User: The target is arsenate reductase from Piscirickettsiaceae: MTVRLYGLSNCDQVRKARKWLEAESIAFEFVDFRKPAFTPESVQNWLTQARRDQIVNPASKAWKHLSETEQSDLMASDDQTFGQTLHAQPTLIKRPVLETDHSLIFRFNAEAYTGAFAK

The starting nanobody, numbered sequentially along its chain, is: QVQLQESGGGLVQAGGSLRLSCAASGNIPPNYDMGWYRQAPGKEREFVAGIFPYRGTKYADSVKGRFTISRDNAKNTVYLQMNSLKPEDTAVYYCAVINLVDPEVVVFRRYWGQGTQVTVSS

Predicted starting complex, target first:
């Protein structure tokens, strides 16, 4: 059905995910975080399933450069503000994001991807 | 496997009310999230309302104040009370269960019902 892979094309895990999908002959739309198809609403849709702490990458430089207060404010922000912030700084996001009708997966994992396309 | 059965759809005049039900059965994860989505012809499926055991409830902006989601844990059933219905609410309404399959990898699986048609005439 619909398969979207979100990320930045020069990220190692994103390259692995794209190669995996191509090797499995799975059609997908690549949604580049720097292009207009990625919107704050994309993030808000993920929030219907995932918590803020499951979306944000605590190892990212963008996260580590936030003060403790800024980190807390982001995690307490409403969905619209959270989406706008991550849209503006997408390196905060655990990458890639695989979204299908039945699955939402943060970061590449071959076993998880296999499960997402199993019957 | 999770099985979901929606009921309560139908035809109603604008300004009217409907109550949708979604009964869940099968191998249901503990503390699962449940939600309602809808799909109008030619549109993508969109979130309507969700009930989250530890995070409360959420509503799409288009339905806030008109729709109320509630849950009867004894019956494993979720309800969507839809008041002040408008023609733009016309859609197939789907119940969903969302399961966190692997917290370390962060893998979510979503299970869908078959849907129930809601038609709001002007």
């Amino acid at each position: 059905m619909t398969v979207r892979l979100y990320g930045l094309s020069n990220c190692d895990q994103v390259r692995k995910a794209r190669k995996w999908l191509e090797a499995e002959s799975i059609a997908f739309e690549f949604v580049d975080f720097r292009k207009p198809a990625f919107t704050p609403e994309s993030v808000q849709n993920w929030l219907t399933q995932a918590r803020r702490d499951q979306i944000v990458n605590p190892a990212s430089k963008a996260w580590k450069h936030l003060s403790e207060t800024e980190q807390s404010d982001l995690m307490a922000s409403d969905d619209q503000t959270f989406g706008q912030t991550l849209h503006a700084q997408p390196t905060l996001i655990k990458r890639p994001v695989l979204e299908t009708d039945h699955s939402l997966i943060f970061r590449f994992n071959a076993e998880a991807y296999t499960g997402a396309f199993a019957k | 496997q999770v099985q979901l059965q929606e009921s309560g759809g139908g035809l109603v005049q604008a300004g009217g009310s409907l109550r949708l039900s979604c009964a869940a059965s099968g191998n249901i994860p503990p503390n699962y999230d449940m939600g309602w989505y809808r799909q109008a012809p030619g549109k993508e499926r969109e979130f309507v309302a969700g009930i989250f055991p530890y995070r409360g409830t959420k509503y799409a902006d288009s339905v806030k104040g008109r729709f109320t989601i509630s849950r009867d844990n004894a019956k494993n059933t979720v309800y969507l009370q839809m008041n002040s219905l408008k023609p733009e609410d016309t859609a197939v309404y789907y119940c969903a269960v969302i399961n966190l399959v692997d917290p370390e990898v962060v893998v979510f699986r979503r299970y869908w019902g078959q849907g129930t048609q809601v038609t709001v005439s002007s």

Expert: All structures and binding effects discussed here are computed predictions, and none is a measurement.

User: In the binder's CDR3, Phe108 rests against target Gln49, Ala50, Gln54, Leu104 and Phe106, and pairs backbones with Leu104. Up, down, or flat: predicted binding after Phe108Tyr?

Expert: Down, sharply, so the starting design remains the baseline. No reliable complex emerges to explain why. The added hydroxyl may be hard to accommodate with the loop as it stands.

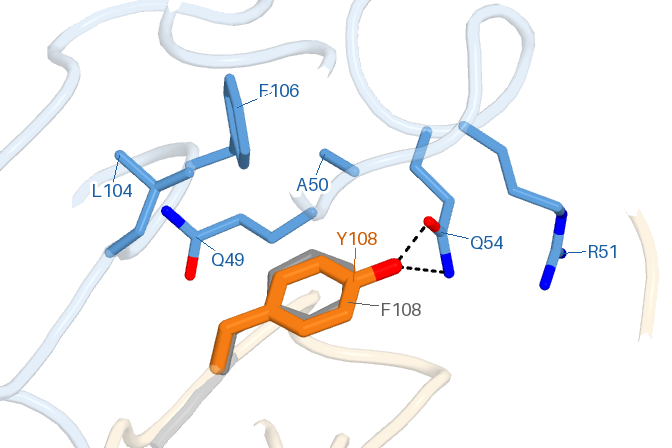
Phe108Tyr beside target Gln49, Ala50, Gln54 and Leu104, with the old side chain gray, the new one orange and target residues blue. Throughout, dashed lines are the polar contacts of just the one model drawn; some don't hold up in repeat predictions, and the text doesn't count them.

User: Binder Tyr54, in CDR2, has no stable target contact, and Val105, in CDR3, touches target Asn109. Tell me if Tyr54Asp + Val105Ile compromises modelled binding.

Expert: It doesn't; predicted binding strengthens greatly, and this becomes the baseline. Binder Asp54 forms a salt bridge with target Arg51, while Ile105 keeps the Asn109 contact. The acid may offset repulsion between binder Arg55 and target Arg51, now close together, but neither mutation is tested alone.

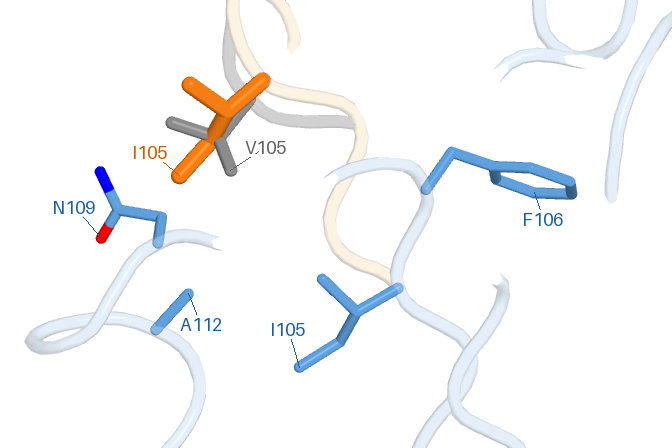
Val105Ile near target Asn109 and Ala112.

User: Binder Arg55 lies against target Arg51, and Glu104 has no lasting contact. Binder Val106 touches target Gln54 and pairs backbones with target Phe106, while Phe108 sits among target Gln49, Ala50, Gln54 and Leu104. How's predicted binding affected by Arg55Asp + Glu104Ser + Val106Ile + Phe108Thr?

Expert: Very negatively, with no dependable pose, so the baseline stays. Trading the large ring at 108 for a small polar side chain plausibly costs packing, though the other mutations could contribute.

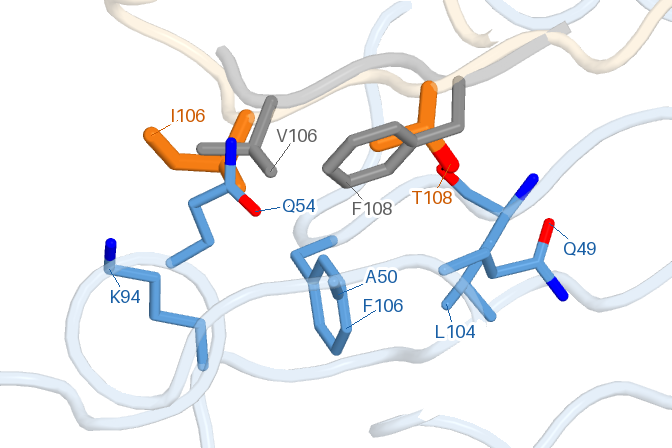
Phe108Thr and Val106Ile near target Gln49, Gln54, Leu104 and Phe106.

User: Binder Arg55 touches target Arg51, and Leu100, in CDR3, grazes target Gln54. Is modelled complex formation favoured or disfavoured by Arg55Lys + Leu100Val?

Expert: Strongly disfavoured in the prediction, and neither is kept. Both new residues lack stable target contacts. Binder Phe108 gains contact with target Phe106, but binder Phe52, Arg109 and Arg110 lose contacts with target Thr48, His102 and Asp101 respectively. The smaller side chains may support the interface less well.

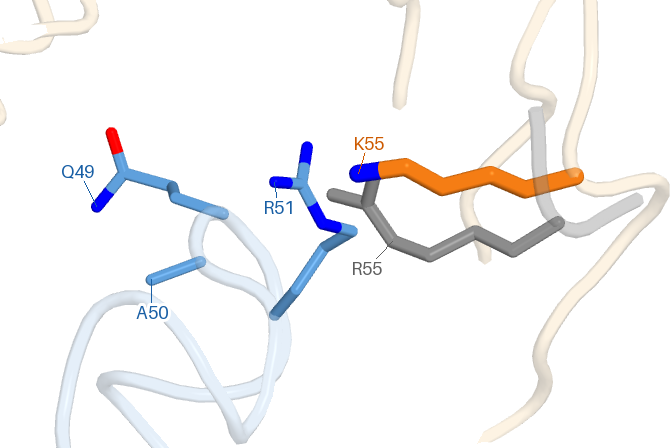
Arg55Lys near target Gln49, Ala50 and Arg51.

User: So if I introduce only Arg55Lys, at that contact with target Arg51, does predicted binding go down?

Expert: Yes, it is predicted to drop, though less than with Leu100Val added, and the baseline stays. Binder Lys55 makes no stable contact, and contacts with target Thr48, Ser103 and Asp101 disappear elsewhere. Since lysine keeps the charge, arginine's flat guanidinium group probably matters: it can stack against another arginine despite their like charges.

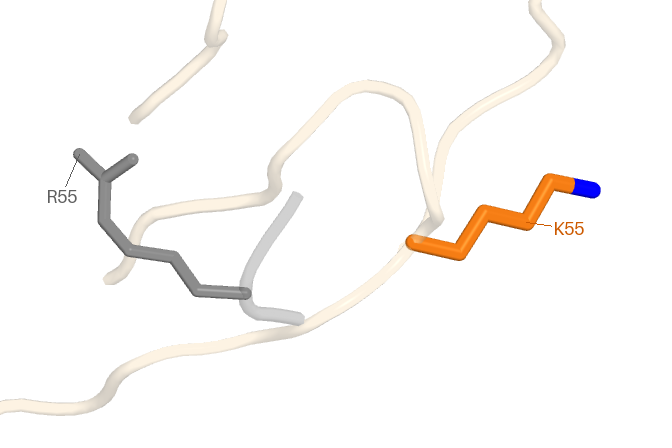
Arg55Lys, with the old binder laid onto the new pose and no target residue near enough to draw.

User: Binder Val106 touches target Gln54 and Phe106, pairing backbones with the latter. Up, down, or flat: predicted binding after Val106Ala?

Expert: Roughly flat, so the baseline is unchanged. Binder Ala106 loses Gln54 but retains the packing and backbone hydrogen bond with target Phe106, which binder Phe108 now touches too. The backbone seems to matter more here than the side chain.

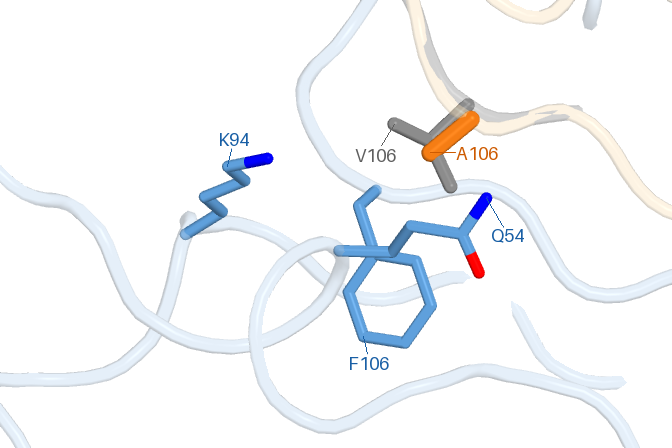
Val106Ala near target Gln54, Lys94 and Phe106.

User: Binder Ile28, in CDR1, has no stable contact with the target. Tell me if Ile28Leu compromises modelled binding.

Expert: It doesn't; predicted binding strengthens, making this the baseline. Binder Leu28 has no stable contact either, and binder Lys58 loses its hydrogen bond to the backbone of target Leu47. The contacts don't explain the gain.

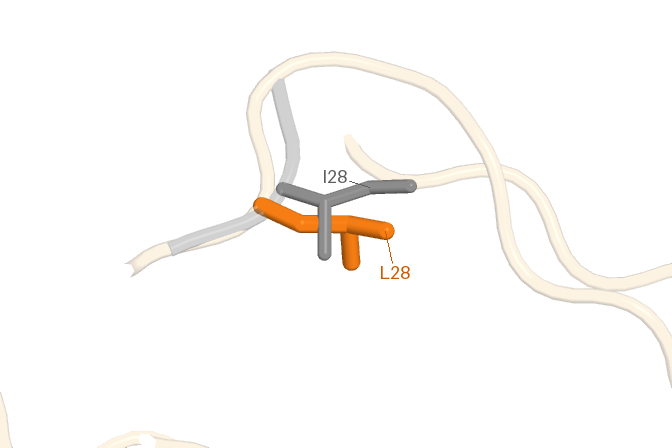
Ile28Leu, with no target residue near enough to draw.

User: Binder Arg55 touches target Arg51 and bonds to target Gln49's backbone. Binder Ile105 meets target Asn109, and Val106 meets target Gln54 and Phe106. Arg110, in CDR3, lies against target Gln49 and hydrogen-bonds to target Asp101 and His102. How's predicted binding affected by Arg55Lys + Ile105Gly + Val106Thr + Arg110Thr?

Expert: Very negatively, so the baseline stays. Binder Lys55 disengages, Gly105 only brushes target Gln54, and Thr106 still holds target Phe106. Binder Thr110 bonds to target Gln49 and His102 but loses Asp101. The salt bridge to target Arg51 also goes. Arg55Lys is unfavourable alone, and trimming side chains at 105 and 110 may compound that.

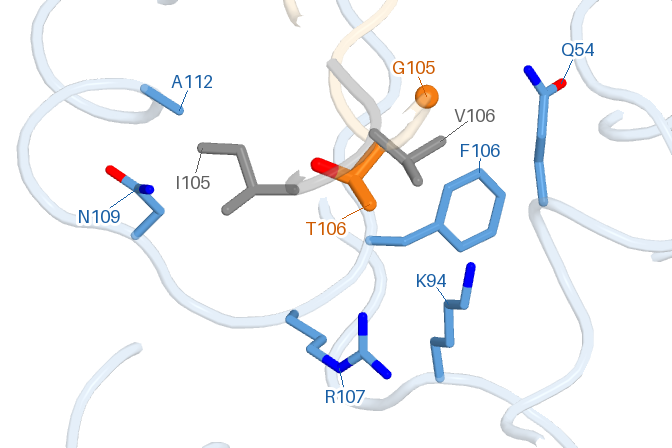
Val106Thr and Ile105Gly near target Gln54, Phe106 and Asn109.

User: Binder Tyr32, in CDR1, has no stable contact, and Phe52, in CDR2, touches target Thr48. Binder Val106 meets target Gln54 and Phe106, and Phe108 sits among target Gln49, Ala50, Gln54 and Leu104. Is modelled complex formation favoured or disfavoured by Tyr32Phe + Phe52Tyr + Val106Gly + Phe108Tyr?

Expert: Favoured in the prediction, and all are carried into the baseline. Binder Tyr52 and Tyr108 keep the rings' packing and add hydrogen bonds to the backbones of target Thr48 and Arg51 respectively. Binder Gly106 keeps its backbone pairing, Pro103's backbone bonds to target Gln54, and Phe32 stays uninvolved. Binder Asp54 loses its salt bridge.

Phe108Tyr alone is strongly disfavoured in the starting design, so context matters. Glycine at 106 may make room for the tyrosine, but no variant isolates that.

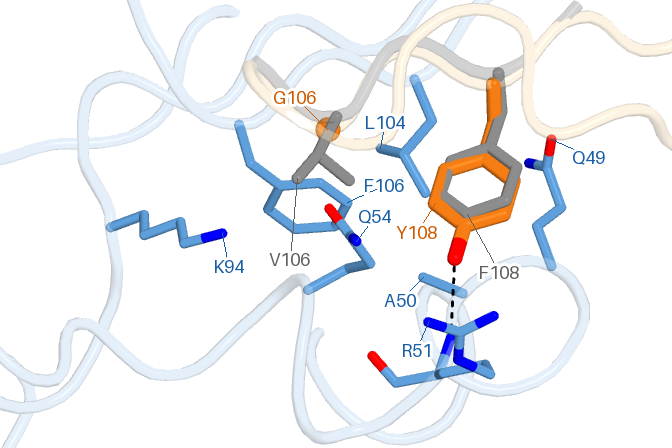
Phe108Tyr and Val106Gly near target Arg51, Gln54, Leu104 and Phe106.

User: Binder Asp54 now just grazes target Arg51. Binder Tyr108 nestles among target Gln49, Ala50, Gln54, Leu104 and Phe106 and bonds to target Arg51's backbone. So if I introduce Asp54Leu + Tyr108Arg, does predicted binding go down?

Expert: Yes, it is predicted to drop steeply, and the baseline stays. The pose shifts: binder Leu54 has no stable contact, and Arg108 only skims target His102 and Ser103. New hydrogen bonds form elsewhere, but those from binder Arg55, Lys58 and Pro103 vanish. A flexible, charged side chain probably substitutes poorly for the ring, although the acid's removal may also count.

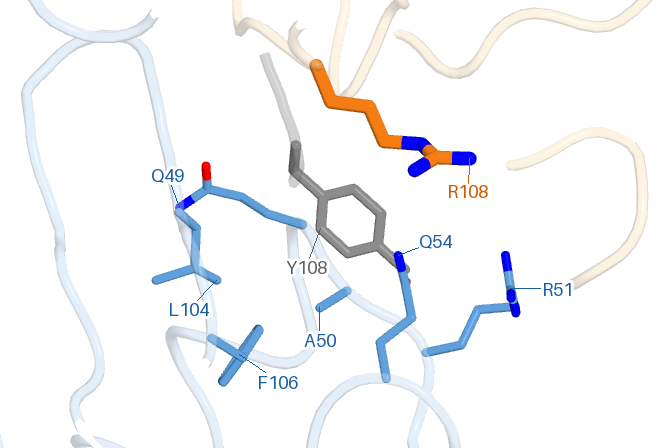
Tyr108Arg with target Gln49, Arg51, Gln54 and Leu104.

User: Binder Tyr52 touches target Thr48 and bonds to its backbone, while Tyr108 occupies the pocket between target Gln49 and Leu104. Up, down, or flat: predicted binding after Tyr52Phe + Tyr108His?

Expert: Far down, so neither is kept. Binder Phe52 hardly reaches target Thr48, and His108 hydrogen-bonds to target Gln54 but loses the packing and backbone pairing. Binder Asp54 regains its salt bridge without rescuing the variant. Earlier baselines carry Phe52, so I suspect the smaller, more polar ring at 108, though it isn't isolated.

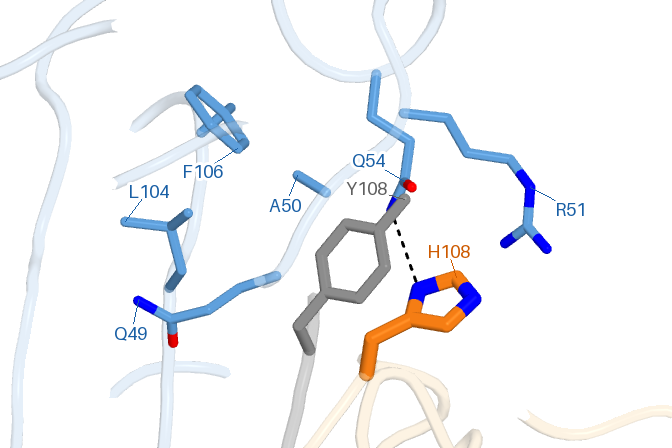
Tyr108His near target Gln49, Gln54 and Leu104.

User: Binder Gly106 and Tyr108 pair backbones with target Phe106 and Leu104. Binder Arg109 touches target His102, and Arg110 holds target Gln49, Asp101 and His102. Tell me if Gly106Asp + Tyr108Asn + Arg109Gln + Arg110Asn compromises modelled binding.

Expert: Yes, predicted binding is severely compromised, and the baseline stays. No trustworthy pose remains. This stretch runs along a target strand, and losing its ring and long arginines together probably removes too much support.

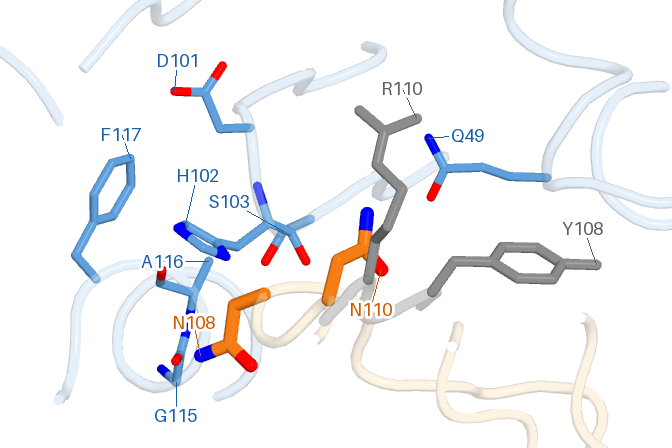
Tyr108Asn and Arg110Asn, laid onto the earlier baseline's pose, near target Gln49, Asp101 and His102.

User: Binder Pro103's backbone bonds to target Gln54, Tyr108 fills the pocket by target Leu104, and Arg109 and Arg110 both touch target His102. How's predicted binding affected by Pro103Arg + Tyr108Leu + Arg109Trp + Arg110Ala?

Expert: Very negatively; the complex is too uncertain to read, and the baseline stays. Leucine cannot supply tyrosine's side-chain hydrogen bond, and losing proline may loosen the loop, but the effects cannot be separated.

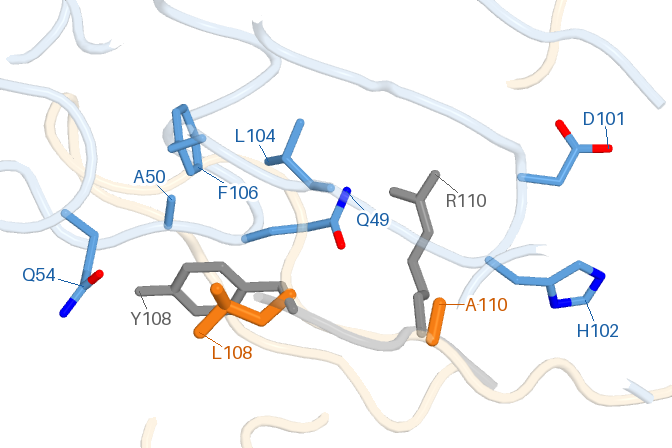
Tyr108Leu and Arg110Ala, laid onto the earlier baseline's pose, near target Gln49, His102 and Leu104.

User: Binder Tyr52 holds target Thr48, Ile105 touches target Asn109, Tyr108 bonds to target Arg51's backbone, and Arg110 to target Asp101's. Is modelled complex formation favoured or disfavoured by Tyr52Ile + Ile105Ala + Tyr108Phe + Arg110Glu?

Expert: Heavily disfavoured, with no reliable pose predicted, so none is kept. Earlier baselines tolerate Phe108, albeit with different neighbours. Putting an acid at 110 beside target Asp101 is one plausible cost, and losing the ring at 52 is another.

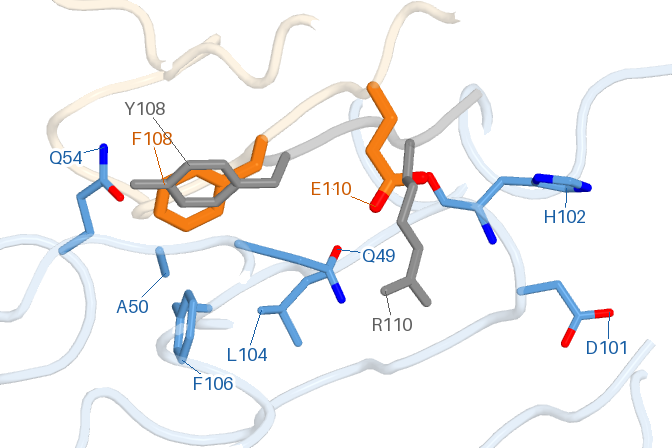
Tyr108Phe and Arg110Glu near target Gln49, Asp101, His102 and Leu104.

User: Binder Arg110 lies against target Gln49 and His102, bonds to target Asp101 and pairs backbones with His102. So if I introduce Arg110Pro, does predicted binding go down?

Expert: Yes, it is predicted to plunge, leaving no credible pose, and the baseline stays. Proline has no backbone NH and constrains the chain, so it likely disrupts strand pairing as well as removing arginine's contacts.

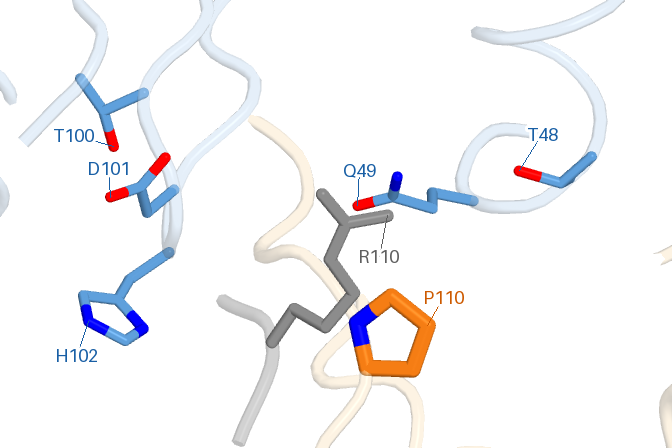
Arg110Pro near target Gln49, Asp101 and His102.

User: Binder Ile98, in CDR3, touches target Gln49. Up, down, or flat: predicted binding after Ile98Leu?

Expert: Down, so isoleucine stays. Binder Leu98 still touches target Gln49, but binder Arg55, Arg109 and Arg110 lose contacts with target Gln49, His102 and Asp101 respectively. The different branching may nudge neighbouring residues out of place.

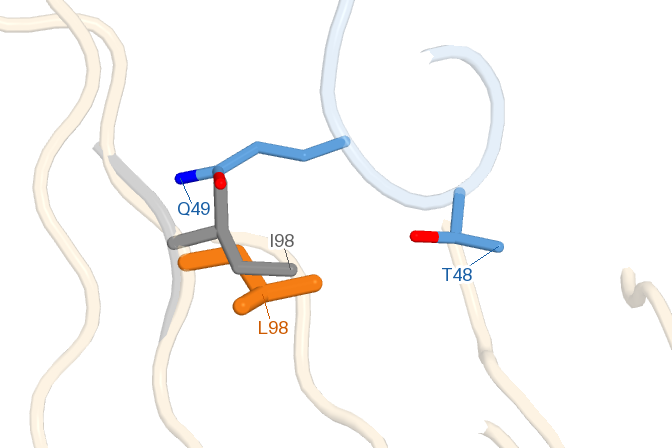
Ile98Leu near target Thr48 and Gln49.

User: Binder Tyr52 holds target Thr48, Pro103 bonds to target Gln54, Tyr108 fills the pocket by target Leu104, and Arg110 holds target Asp101 and His102. Tell me if Tyr52Asn + Pro103Ser + Tyr108Ile + Arg110Asn compromises modelled binding.

Expert: Yes, predicted binding is badly compromised, and the baseline stays. With no dependable pose, blame cannot be assigned, though losing both aromatic rings probably strips away much of the packing.

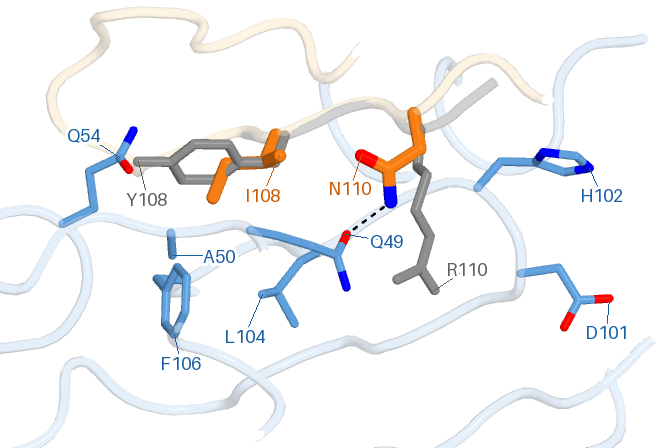
Tyr108Ile and Arg110Asn near target Gln49, Asp101, His102 and Leu104.

User: Which design comes out best overall, and what does this target want?

Expert: The best carries Ile28Leu + Tyr32Phe + Phe52Tyr + Tyr54Asp + Val105Ile + Val106Gly + Phe108Tyr. It is predicted to bind far better than the start, with a confidently modelled interface.

Its sequence is: QVQLQESGGGLVQAGGSLRLSCAASGNLPPNFDMGWYRQAPGKEREFVAGIYPDRGTKYADSVKGRFTISRDNAKNTVYLQMNSLKPEDTAVYYCAVINLVDPEIGVYRRYWGQGTQVTVSS

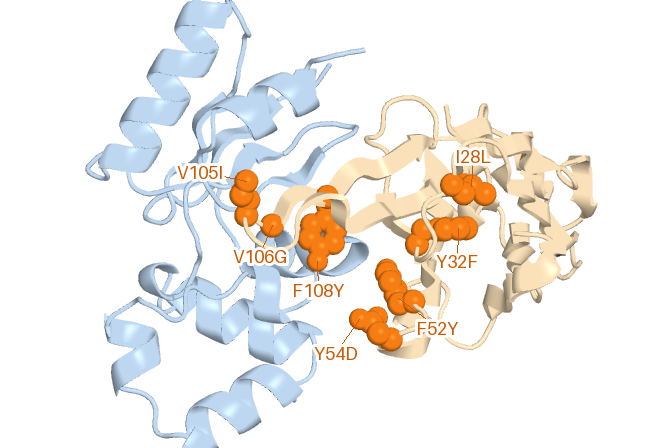
The final complex, with the target pale blue, the binder pale orange and side chains that differ from the start as orange spheres.

The predictions favour a CDR3 whose backbone at 106, 108 and 110 pairs with target Phe106, Leu104 and His102. Binder position 106 can be small. Position 108 suits a large aromatic ring among target Gln49, Ala50 and Gln54, with tyrosine favoured only in the design that also has Gly106 and Tyr52.

They also favour keeping binder Arg110 by target Asp101 and His102, Ile98 against target Gln49, Arg55 against target Arg51 and an aromatic at 52 against target Thr48. Binder Asp54 and Ile105 improve predicted binding as a pair, though the salt bridge does not persist. Untested framework contacts remain, including binder Glu44 with target Arg4 and binder Tyr37 and Phe47 with target Thr48.

The predictions argue against proline at binder position 110, lysine at 55 and leucine at 98. Every variant with something other than phenylalanine or tyrosine at 108 also fares far worse, though always alongside other mutations.